# Substitutions in an antibody Fv against a DUF1330 protein

The target is a DUF1330 domain-containing protein from Caulobacteraceae.

Target sequence: MTDTPTAKAYVINEIVVTDPDRYAEYAALAKPTVEAFGGRYMVRGGAGQALVGEPPAARIVVLEFPDRPTALAWRASPDYQAALRIREAASTSRVYVVDGV

Starting Fv, numbered sequentially along each chain: VH: EVQLLESGGGLVQPGGSLRLSCAASGFILGDYSMSWVRQAPGKGLELVSDIDYYEDEEATYYSDSVKDRFTISRDDSKNTLYLQMNSLRAEDTAVYYCTVNFALKLAYWGQGTLVTVSS VL: DIQLTQSPSSLSASVGDRVTITCRASQSISVSIFNIVHWYQQKPGKAPKLLIYRVSLLQSGVPSRFSGSGSGTDFTLTISSLQPEDFATYYCQHSSLYSSTFGGGTKVEIK

Predicted structure:
């Protein structure tokens, strides 16, 4: 019997920061929650450059998790949700999850 | 195989300076929070300093006992953490450990380097 | 900062004994990812080694004879059947985002 590796999941954040000090507070709280769920930062707030079409949001954060259920459990976790309330007061964003290969 | 190797300790007179190094292998040091923890002879453990990132921002922490005298830094191209220690005092005598702070736990430790501050 | 008081400061025990070490916090700890208690083992001349994290979870490679528990101000480390390799000093740690404090240590010696 062989196990097939589960595809990684990527949480993609397109962020416009409106209160940089509050956002920095969020970022410090968020990192240990990501690590606790086995996640890691693949893109740490880099700006995008449009190659075709409209430019992306000024700030891109990409998180990698072991799988989609883990990413969703992290997102729903009480500790992350507490941090998220700070982020929501300090930014606007579009956030979605996709599977890798 | 995660490895942390401290160096740069030694005997120094009060008021002197030393720079400690911690060479990391088996992982990318810049992806993690890194700490210096010290232990005076026969005593317990004390957090000295920490360096981390929060997305694209870098943050440092210093205990009150070393603030304004010690500077934590890192060189990502060499995968190495540093502790610059200035204005050393007798009470800074300790074994200094380099550690990885992951999810707020100190999971990996080096073997330590001894700093002795005496006349 | 939260101060941690360990007790006892030392103890003597025989192989096979059940050993309990306590760690008392100066104020109540609401255990979460942001407010955590860990336990470390340190043998003479060696670096500390993470044993228990988040109060009760065993670090990879740690034998199941080690266990942790506690809440509020009182936390314990238990060794259910002491082995020769367990003679060491044990430290509790409170960790938060901006602060890390250690207990004073408990030395476990062979009787």
């Amino acid at each position: 019997m062989t196990d097939t590796p589960t595809a990684k999941a990527y949480v993609i954040n397109e962020i416009v920061v409106t209160d940089p000090d509050r956002y920095a507070e969020y970022a410090a709280l968020a990192k240990p929650t990501v690590e606790a769920f086995g996640g890691r930062y693949m893109v740490r707030g880099g700006a995008g450059q449009a190659l075709v079409g409209e430019p992306p949001a000024a700030r891109i954060v990409v998180l990698e998790f072991p799988d989609r259920p883990t990413a969703l459990a992290w997102r729903a976790s009480p500790d992350y949700q507490a941090a998220l309330r700070i982020r929501e007061a300090a930014s606007t964003s579009r956030v979605y999850v996709v599977d890798g290969v | 195989e995660v490895q942390l190797l401290e160096s740069g300790g030694g005997l120094v007179q009060p008021g002197g300076s030393l720079r400690l190094s911690c060479a990391a292998s088996g992982f990318i040091l810049g992806d993690y929070s890194m700490s210096w923890v010290r232990q005076a002879p026969g005593k317990g453990l004390e957090l000295v300093s920490d360096i981390d990132y929060y997305e694209d921002e870098e943050a440092t922490y210093y205990s009150d006992s070393v603030k304004d005298r010690f500077t934590i830094s890192r060189d990502d191209s060499k995968n190495t953490l540093y502790l610059q220690m200035n204005s050393l005092r007798a009470e800074d005598t300790a074994v200094y450990y380099c550690t990885v702070n992951f999810a707020l736990k100190l999971a990996y430790w080096g073997q330590g380097t001894l700093v002795t501050v005496s006349s | 900062d939260i101060q941690l008081t360990q007790s006892p400061s030392s103890l003597s025990a025989s192989v096979g004994d059940r050993v309990t070490i306590t760690c008392r916090a100066s104020q109540s700890i609401s255990v979460s990812i942001f407010n955590i208690v860990h336990w470390y083992q340190q043998k003479p001349g060696k670096a500390p080694k993470l044993l228990i994290y988040r109060v009760s979870l065993l670090q990879s490679g740690v034998p199941s004879r080690f266990s942790g528990s506690g809440s509020g101000t009182d936390f314990t480390l238990t060794i259910s059947s002491l082995q020769p390799e367990d003679f060491a000093t044990y430290y509790c740690q409170h960790s938060s985002l901006y602060s890390s404090t250690f207990g004073g240590g408990t030395k476990v010696e062979i009787k």

All structures and effects on binding described here are computed predictions, not measurements.

## Trial 1: VH G30W + VH E55Y + VH F102R + VL F34L

Applied to the starting design, this combination is predicted to be binding-neutral. VH E55 has a salt bridge with target R59 and a hydrogen bond to target Y23; tyrosine trades them for broader packing over target V17, P20, Y23, A24 and R59. VH W30 adds packing against target R44, VH R102 hydrogen-bonds to the backbone of target G39, and VL L34 keeps the phenylalanine's partners. However, VH Y53 and D56 lose backbone hydrogen bonds. Gains and losses may cancel, and the starting design stays.

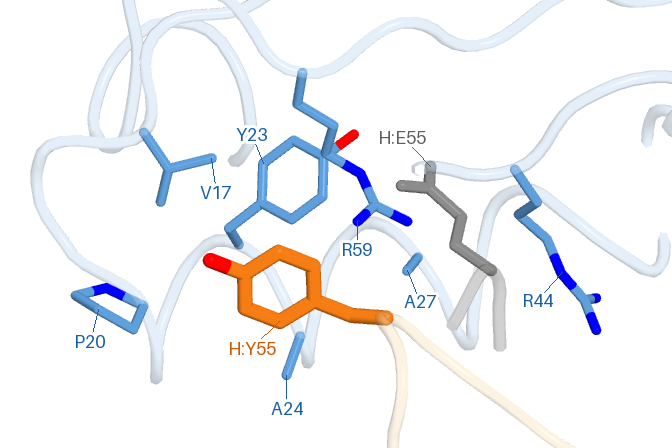
VH E55Y near target Y23 and R59, with the old side chain gray, the new one orange and target residues blue. These views use one predicted model apiece and draw its polar contacts as dashes; a bond that most other predictions lack is treated as absent in the text.

## Trial 2: VH E57F

Within the binder, the VH E57F change increases predicted affinity for the target. The glutamate, in CDR-H2, has no steady partner, whereas phenylalanine lies against target R59 and the helical residues Y23, A24 and A27. Alanines leave a shallow nonpolar surface on a helix, which probably suits a flat ring. VH E55 also picks up target Y41. The substitution is carried forward.

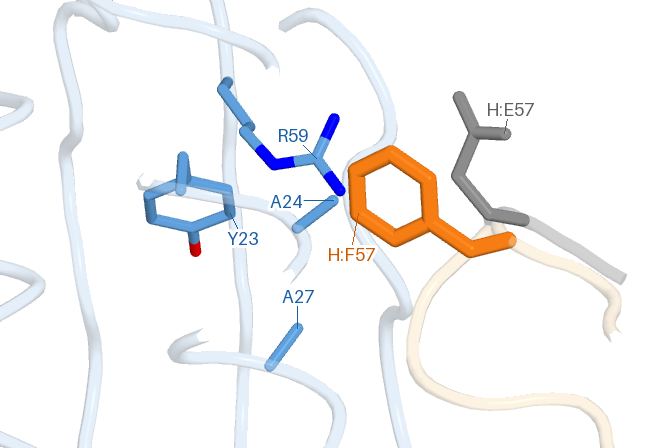
VH E57F with target Y23, A24, A27 and R59.

## Trial 3: VH D31A + VH D52F + VL R54Y + VL L97Y

Carrying these substitutions, the modelled complex appears far less stable than the best design so far. Beforehand, VH D31 and D52 form salt bridges with target R44 and K31 respectively, VL L97 rests on target L29 and P32, and VL R54 grazes target A36. The variant cannot be placed reliably, so its contacts are unknown. Removing both carboxylates is a plausible cause, though not an isolated one. The set is dropped.

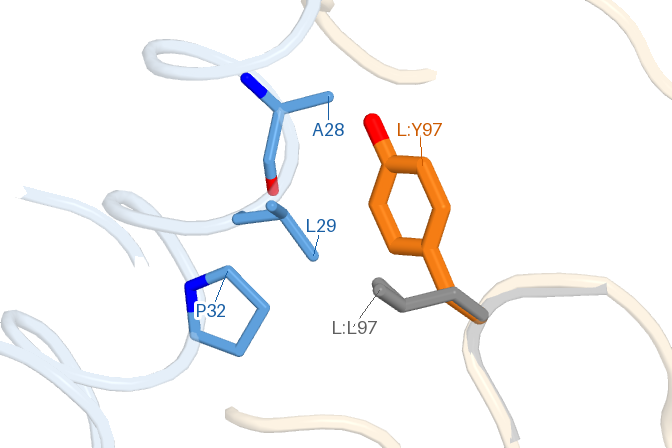
VL L97Y laid onto the earlier design's pose, with target A28, L29 and P32.

## Trial 4: VH D31E + VH D52Y + VH Y54M + VL I33M

What this set does, basically, is sharply reduce predicted binding. Again there is no trustworthy pose. VH D52Y removes the charge facing target K31, VH Y54M removes a ring from target A27, A28 and K31, and VL I33M replaces a branched side chain seated among target P32, T33, A36 and D79. Losing VH D52 is common to this trial and the last, which is suggestive but no proof. Nothing is kept.

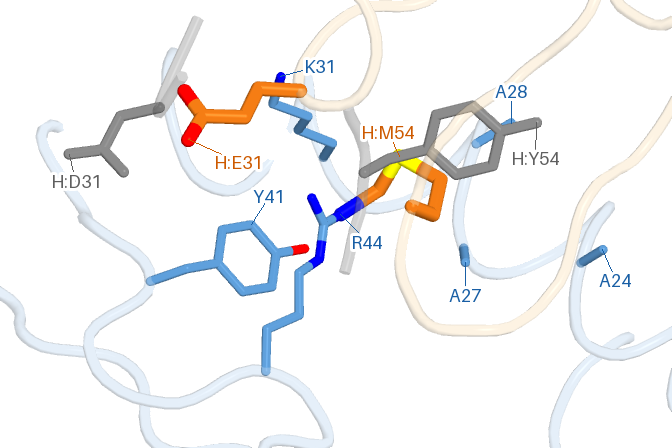
VH Y54M + VH D31E with target A27, A28, K31 and R44.

## Trial 5: VH E55Y

Applied alone to the best design so far, VH E55Y strongly disfavors binding in the prediction. It removes the carboxylate that links target Y23 and R59, and no dependable pose emerges. Yet the same substitution is tolerated in trial 1. There the tyrosine covers target Y23, A24 and R59, which VH F57 now contacts, so the rings may compete for space. Alternatively, its companions in that trial may compensate. VH E55 stays.

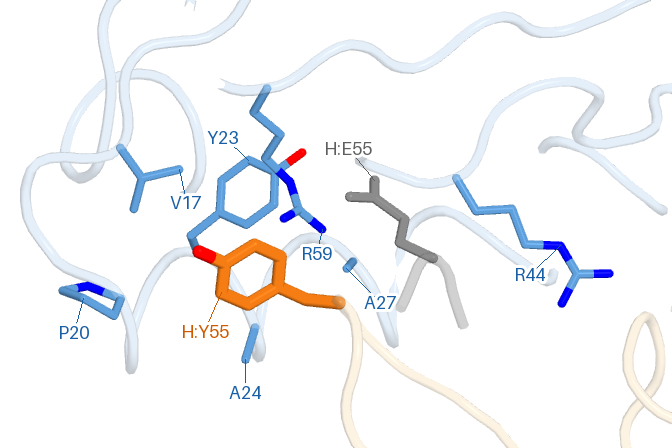
VH E55Y laid onto the earlier design's pose, with target Y23, A24, A27 and R59.

## Trial 6: VH F102S

The VH F102S change does not appreciably alter the binder's predicted affinity. This CDR-H3 phenylalanine leans on target E35, which serine hardly reaches. A ring beside a charged side chain apparently contributes little here. The serine is not adopted.

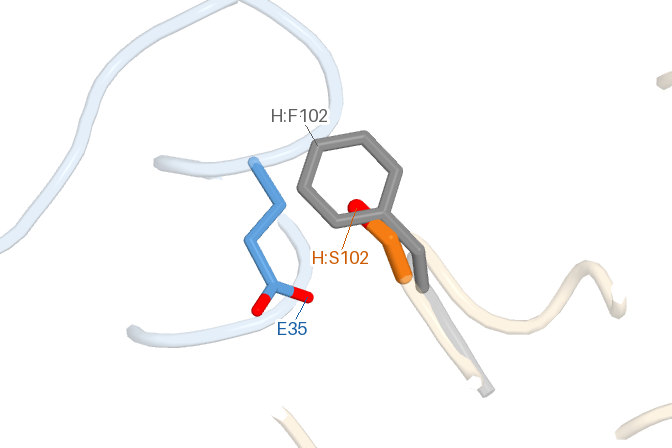
VH F102S with target E35.

## Trial 7: VH Y54I + VH D56E

With this pair, the computed complex appears less stable than the best design so far. VH E56 preserves the aspartate's salt bridge to target R59 and its main-chain hydrogen bond with target R44. VH I54 still covers target A27 and A28 but loses K31, perhaps because it lacks a broad ring to lay along the lysine. Elsewhere, the salt bridge from VH D31 to target R44 disappears, and VH E55 and F57 lose some packing. Either substitution could be responsible, and both are dropped.

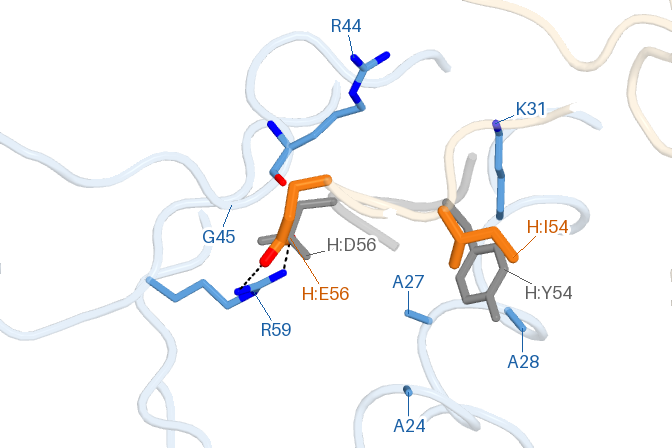
VH Y54I + VH D56E with target A27, A28, K31, R44 and R59.

## Trial 8: VH S33G + VH K105A + VL S30G + VL F34L

The net effect of these substitutions is to boost predicted binding. Only VL position 34, in CDR-L1, is in firm contact: leucine keeps target L29 and D79 and exchanges T33 for P32, a reasonable nonpolar match. VH position 33 only brushes target K31 before and after, and the other two positions have no steady partner. VH D52 now also packs against target K31. The contacts do not single out a cause, and all four are carried forward.

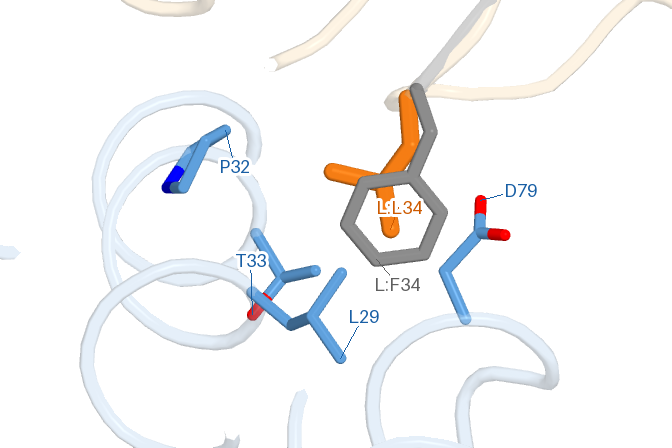
VL F34L with target L29, P32, T33 and D79.

## Trial 9: VL S32Y

Added to the best design so far, VL S32Y is computed to be binding-neutral. Serine only skims target D79, while tyrosine packs against target P78 and D79, and VL L34 gains a backbone hydrogen bond to that aspartate. The extra contact brings no evident benefit, so serine stays.

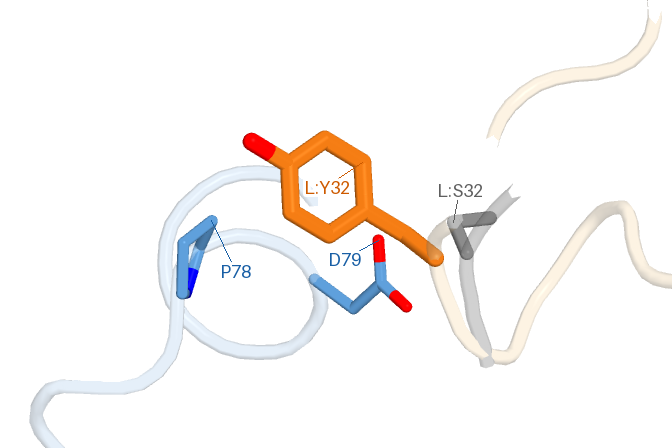
VL S32Y with target P78 and D79.

## Trial 10: VH F57W

Within the binder, VH F57W leaves the expected affinity about the same. Tryptophan covers target Y23, A24 and A27 as phenylalanine does, but loses target R59. The smaller ring seems sufficient for this helical patch and is retained.

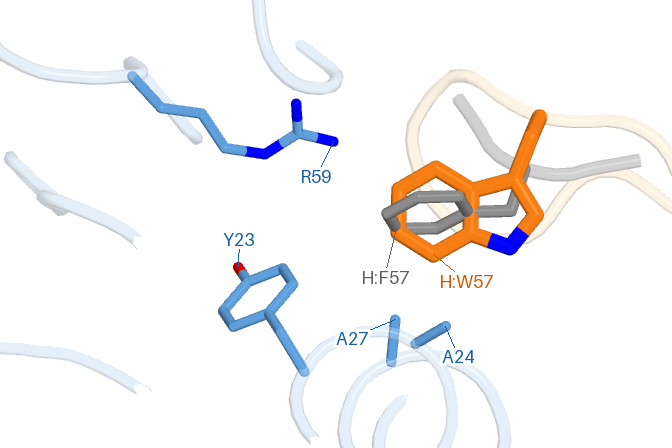
VH F57W with target Y23, A24, A27 and R59.

## Trial 11: VH Y53L + VH Y54H + VH E55L + VL R54Y

Carrying this set, the predicted complex looks much less stable than the best design so far. VH L53 loses the backbone hydrogen bond to target K31, and VH H54 retains only target A28. VH L55 still touches target Y23 and A27 but cannot supply the glutamate's hydrogen bond or salt bridge. VH D56 also loses its main-chain bond with target R44. VL Y54 sits on target A36 as the arginine does, so the damage probably comes from CDR-H2. The set is discarded.

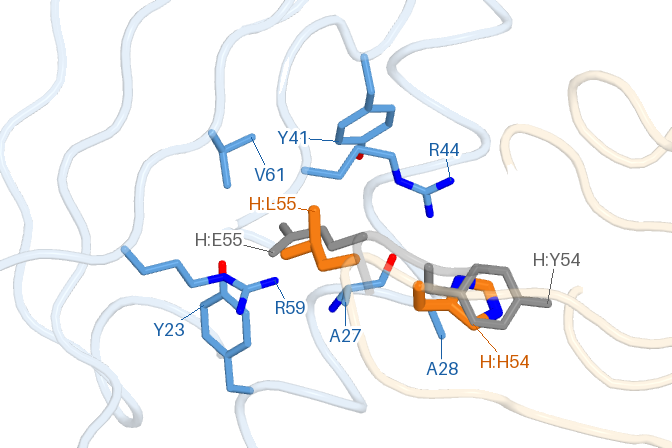
VH E55L + VH Y54H with target Y23, A27, A28, R44 and R59.

## Trial 12: VH L29F + VH G30S

What this CDR-H1 pair does is strengthen modelled binding. VH G30 scarcely meets target R44, whereas serine makes a backbone hydrogen bond to it. Neighbouring VH D31 gains a salt bridge with target R40, although VH A103 loses packing against target E35. VH position 29 has no steady target contact either way. Replacing a flexible glycine, perhaps helped by the phenylalanine, may settle the loop. Both are carried forward.

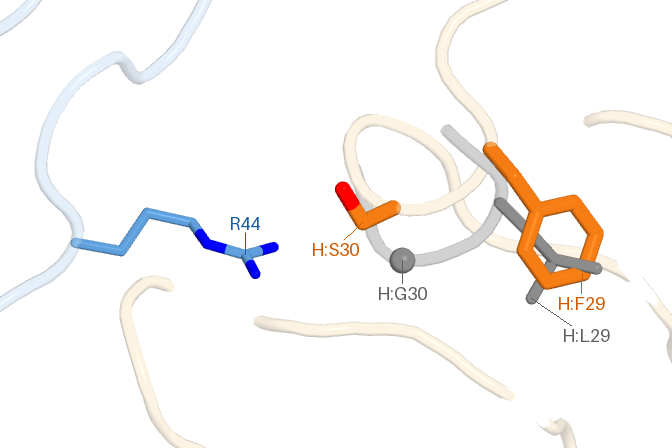
VH G30S + VH L29F with target R44.

## Trial 13: VH I28T

Applied to the best design so far, VH I28T is neutral for predicted binding. Isoleucine makes only glancing contact with target R40 and threonine has no steady contact, so there seems little to lose. Isoleucine stays.

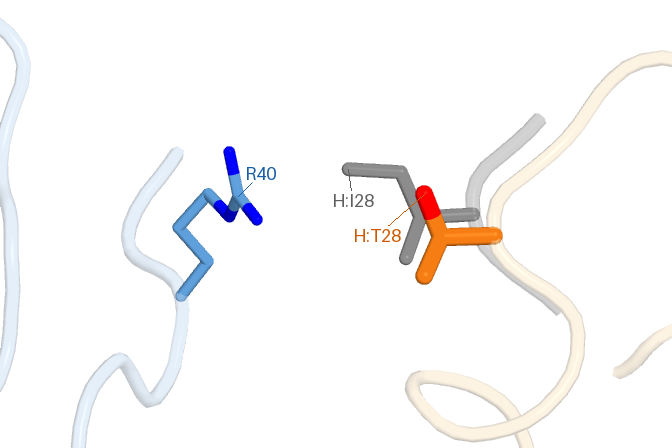
VH I28T with target R40.

## Trial 14: VL S32Y

In the updated binder, VL S32Y again makes no clear difference to predicted affinity. The ring replaces serine's marginal contact with packing against target P78 and D79, as in trial 9, suggesting that more bulk here earns little. It is not kept.

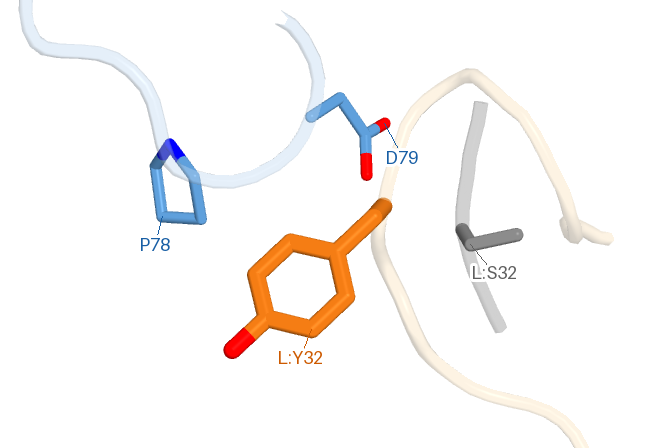
VL S32Y beside target P78 and D79.

## Trial 15: VH F102R + VL I36A + VL L57N + VL Y98H

With these substitutions, the modelled complex appears more stable than the best design so far. VH R102 touches target E35 less than phenylalanine does, while VH A103 regains its packing there. VL Y98H gives up a faint contact with target A28, and VL positions 36 and 57 have no steady contact before or after. A positive charge near target E35 could help, but no salt bridge appears, and VH F102R also belongs to the neutral set in trial 1. The contacts leave the gain largely unexplained. All four are kept.

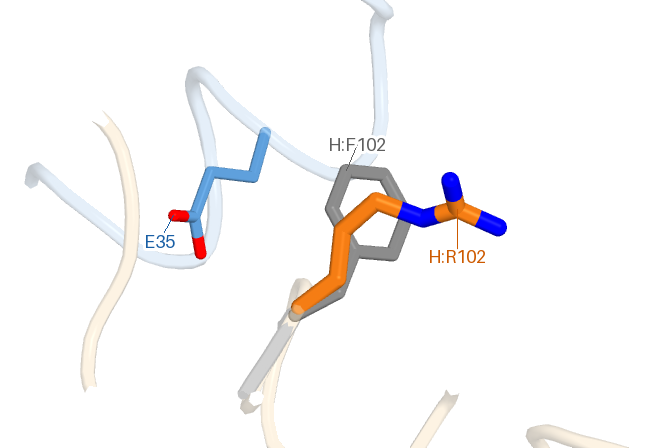
VH F102R with target E35.

## The final design

Trial 15 gives the overall best design, with a confidently modelled interface and far better predicted binding than the start. It carries VH L29F + G30S + S33G + E57F + F102R + K105A and VL S30G + F34L + I36A + L57N + Y98H.

Final sequence: VH: EVQLLESGGGLVQPGGSLRLSCAASGFIFSDYGMSWVRQAPGKGLELVSDIDYYEDFEATYYSDSVKDRFTISRDDSKNTLYLQMNSLRAEDTAVYYCTVNRALALAYWGQGTLVTVSS VL: DIQLTQSPSSLSASVGDRVTITCRASQSIGVSILNAVHWYQQKPGKAPKLLIYRVSNLQSGVPSRFSGSGSGTDFTLTISSLQPEDFATYYCQHSSLHSSTFGGGTKVEIK

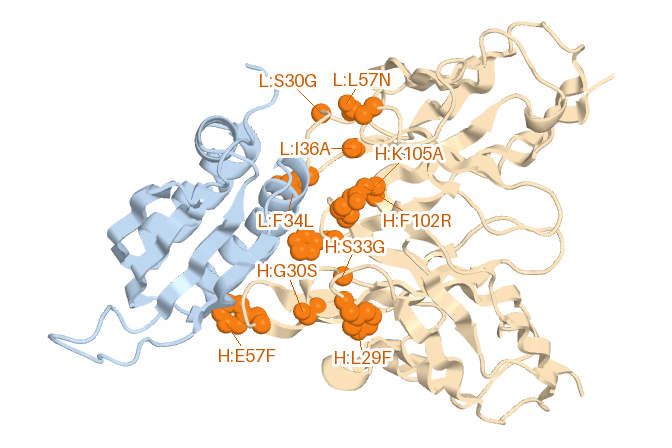
The whole final complex, with the target pale blue, the binder pale orange and side chains that differ from the start as orange spheres.

## What this target wants from a binder

The predictions favor acidic side chains facing the target's basic ones: VH D52 at target K31, VH E55 and D56 at target R59, and VH D31 at target R40. They also favor aromatic rings at VH 54 and 57, over the target's helical A24, A27 and A28. VH E57F is the only gain traced to a single substitution, and tryptophan serves about as well. Backbone hydrogen bonds tie VH S30 and D56 to target R44, VH Y53 to target K31, and VH A103 to target E35.

Aliphatic side chains at VL I33, L34 and L97 and VH L104 cover the target surface around L29, P32 and A36, though none is tested alone. Extra bulk at VL 32 brings no predicted benefit, and VH 28 and 102 tolerate smaller polar residues.

The predictions argue against tyrosine at VH 55 beside VH F57, and against combinations that strip CDR-H2 of its carboxylates or of VH Y54.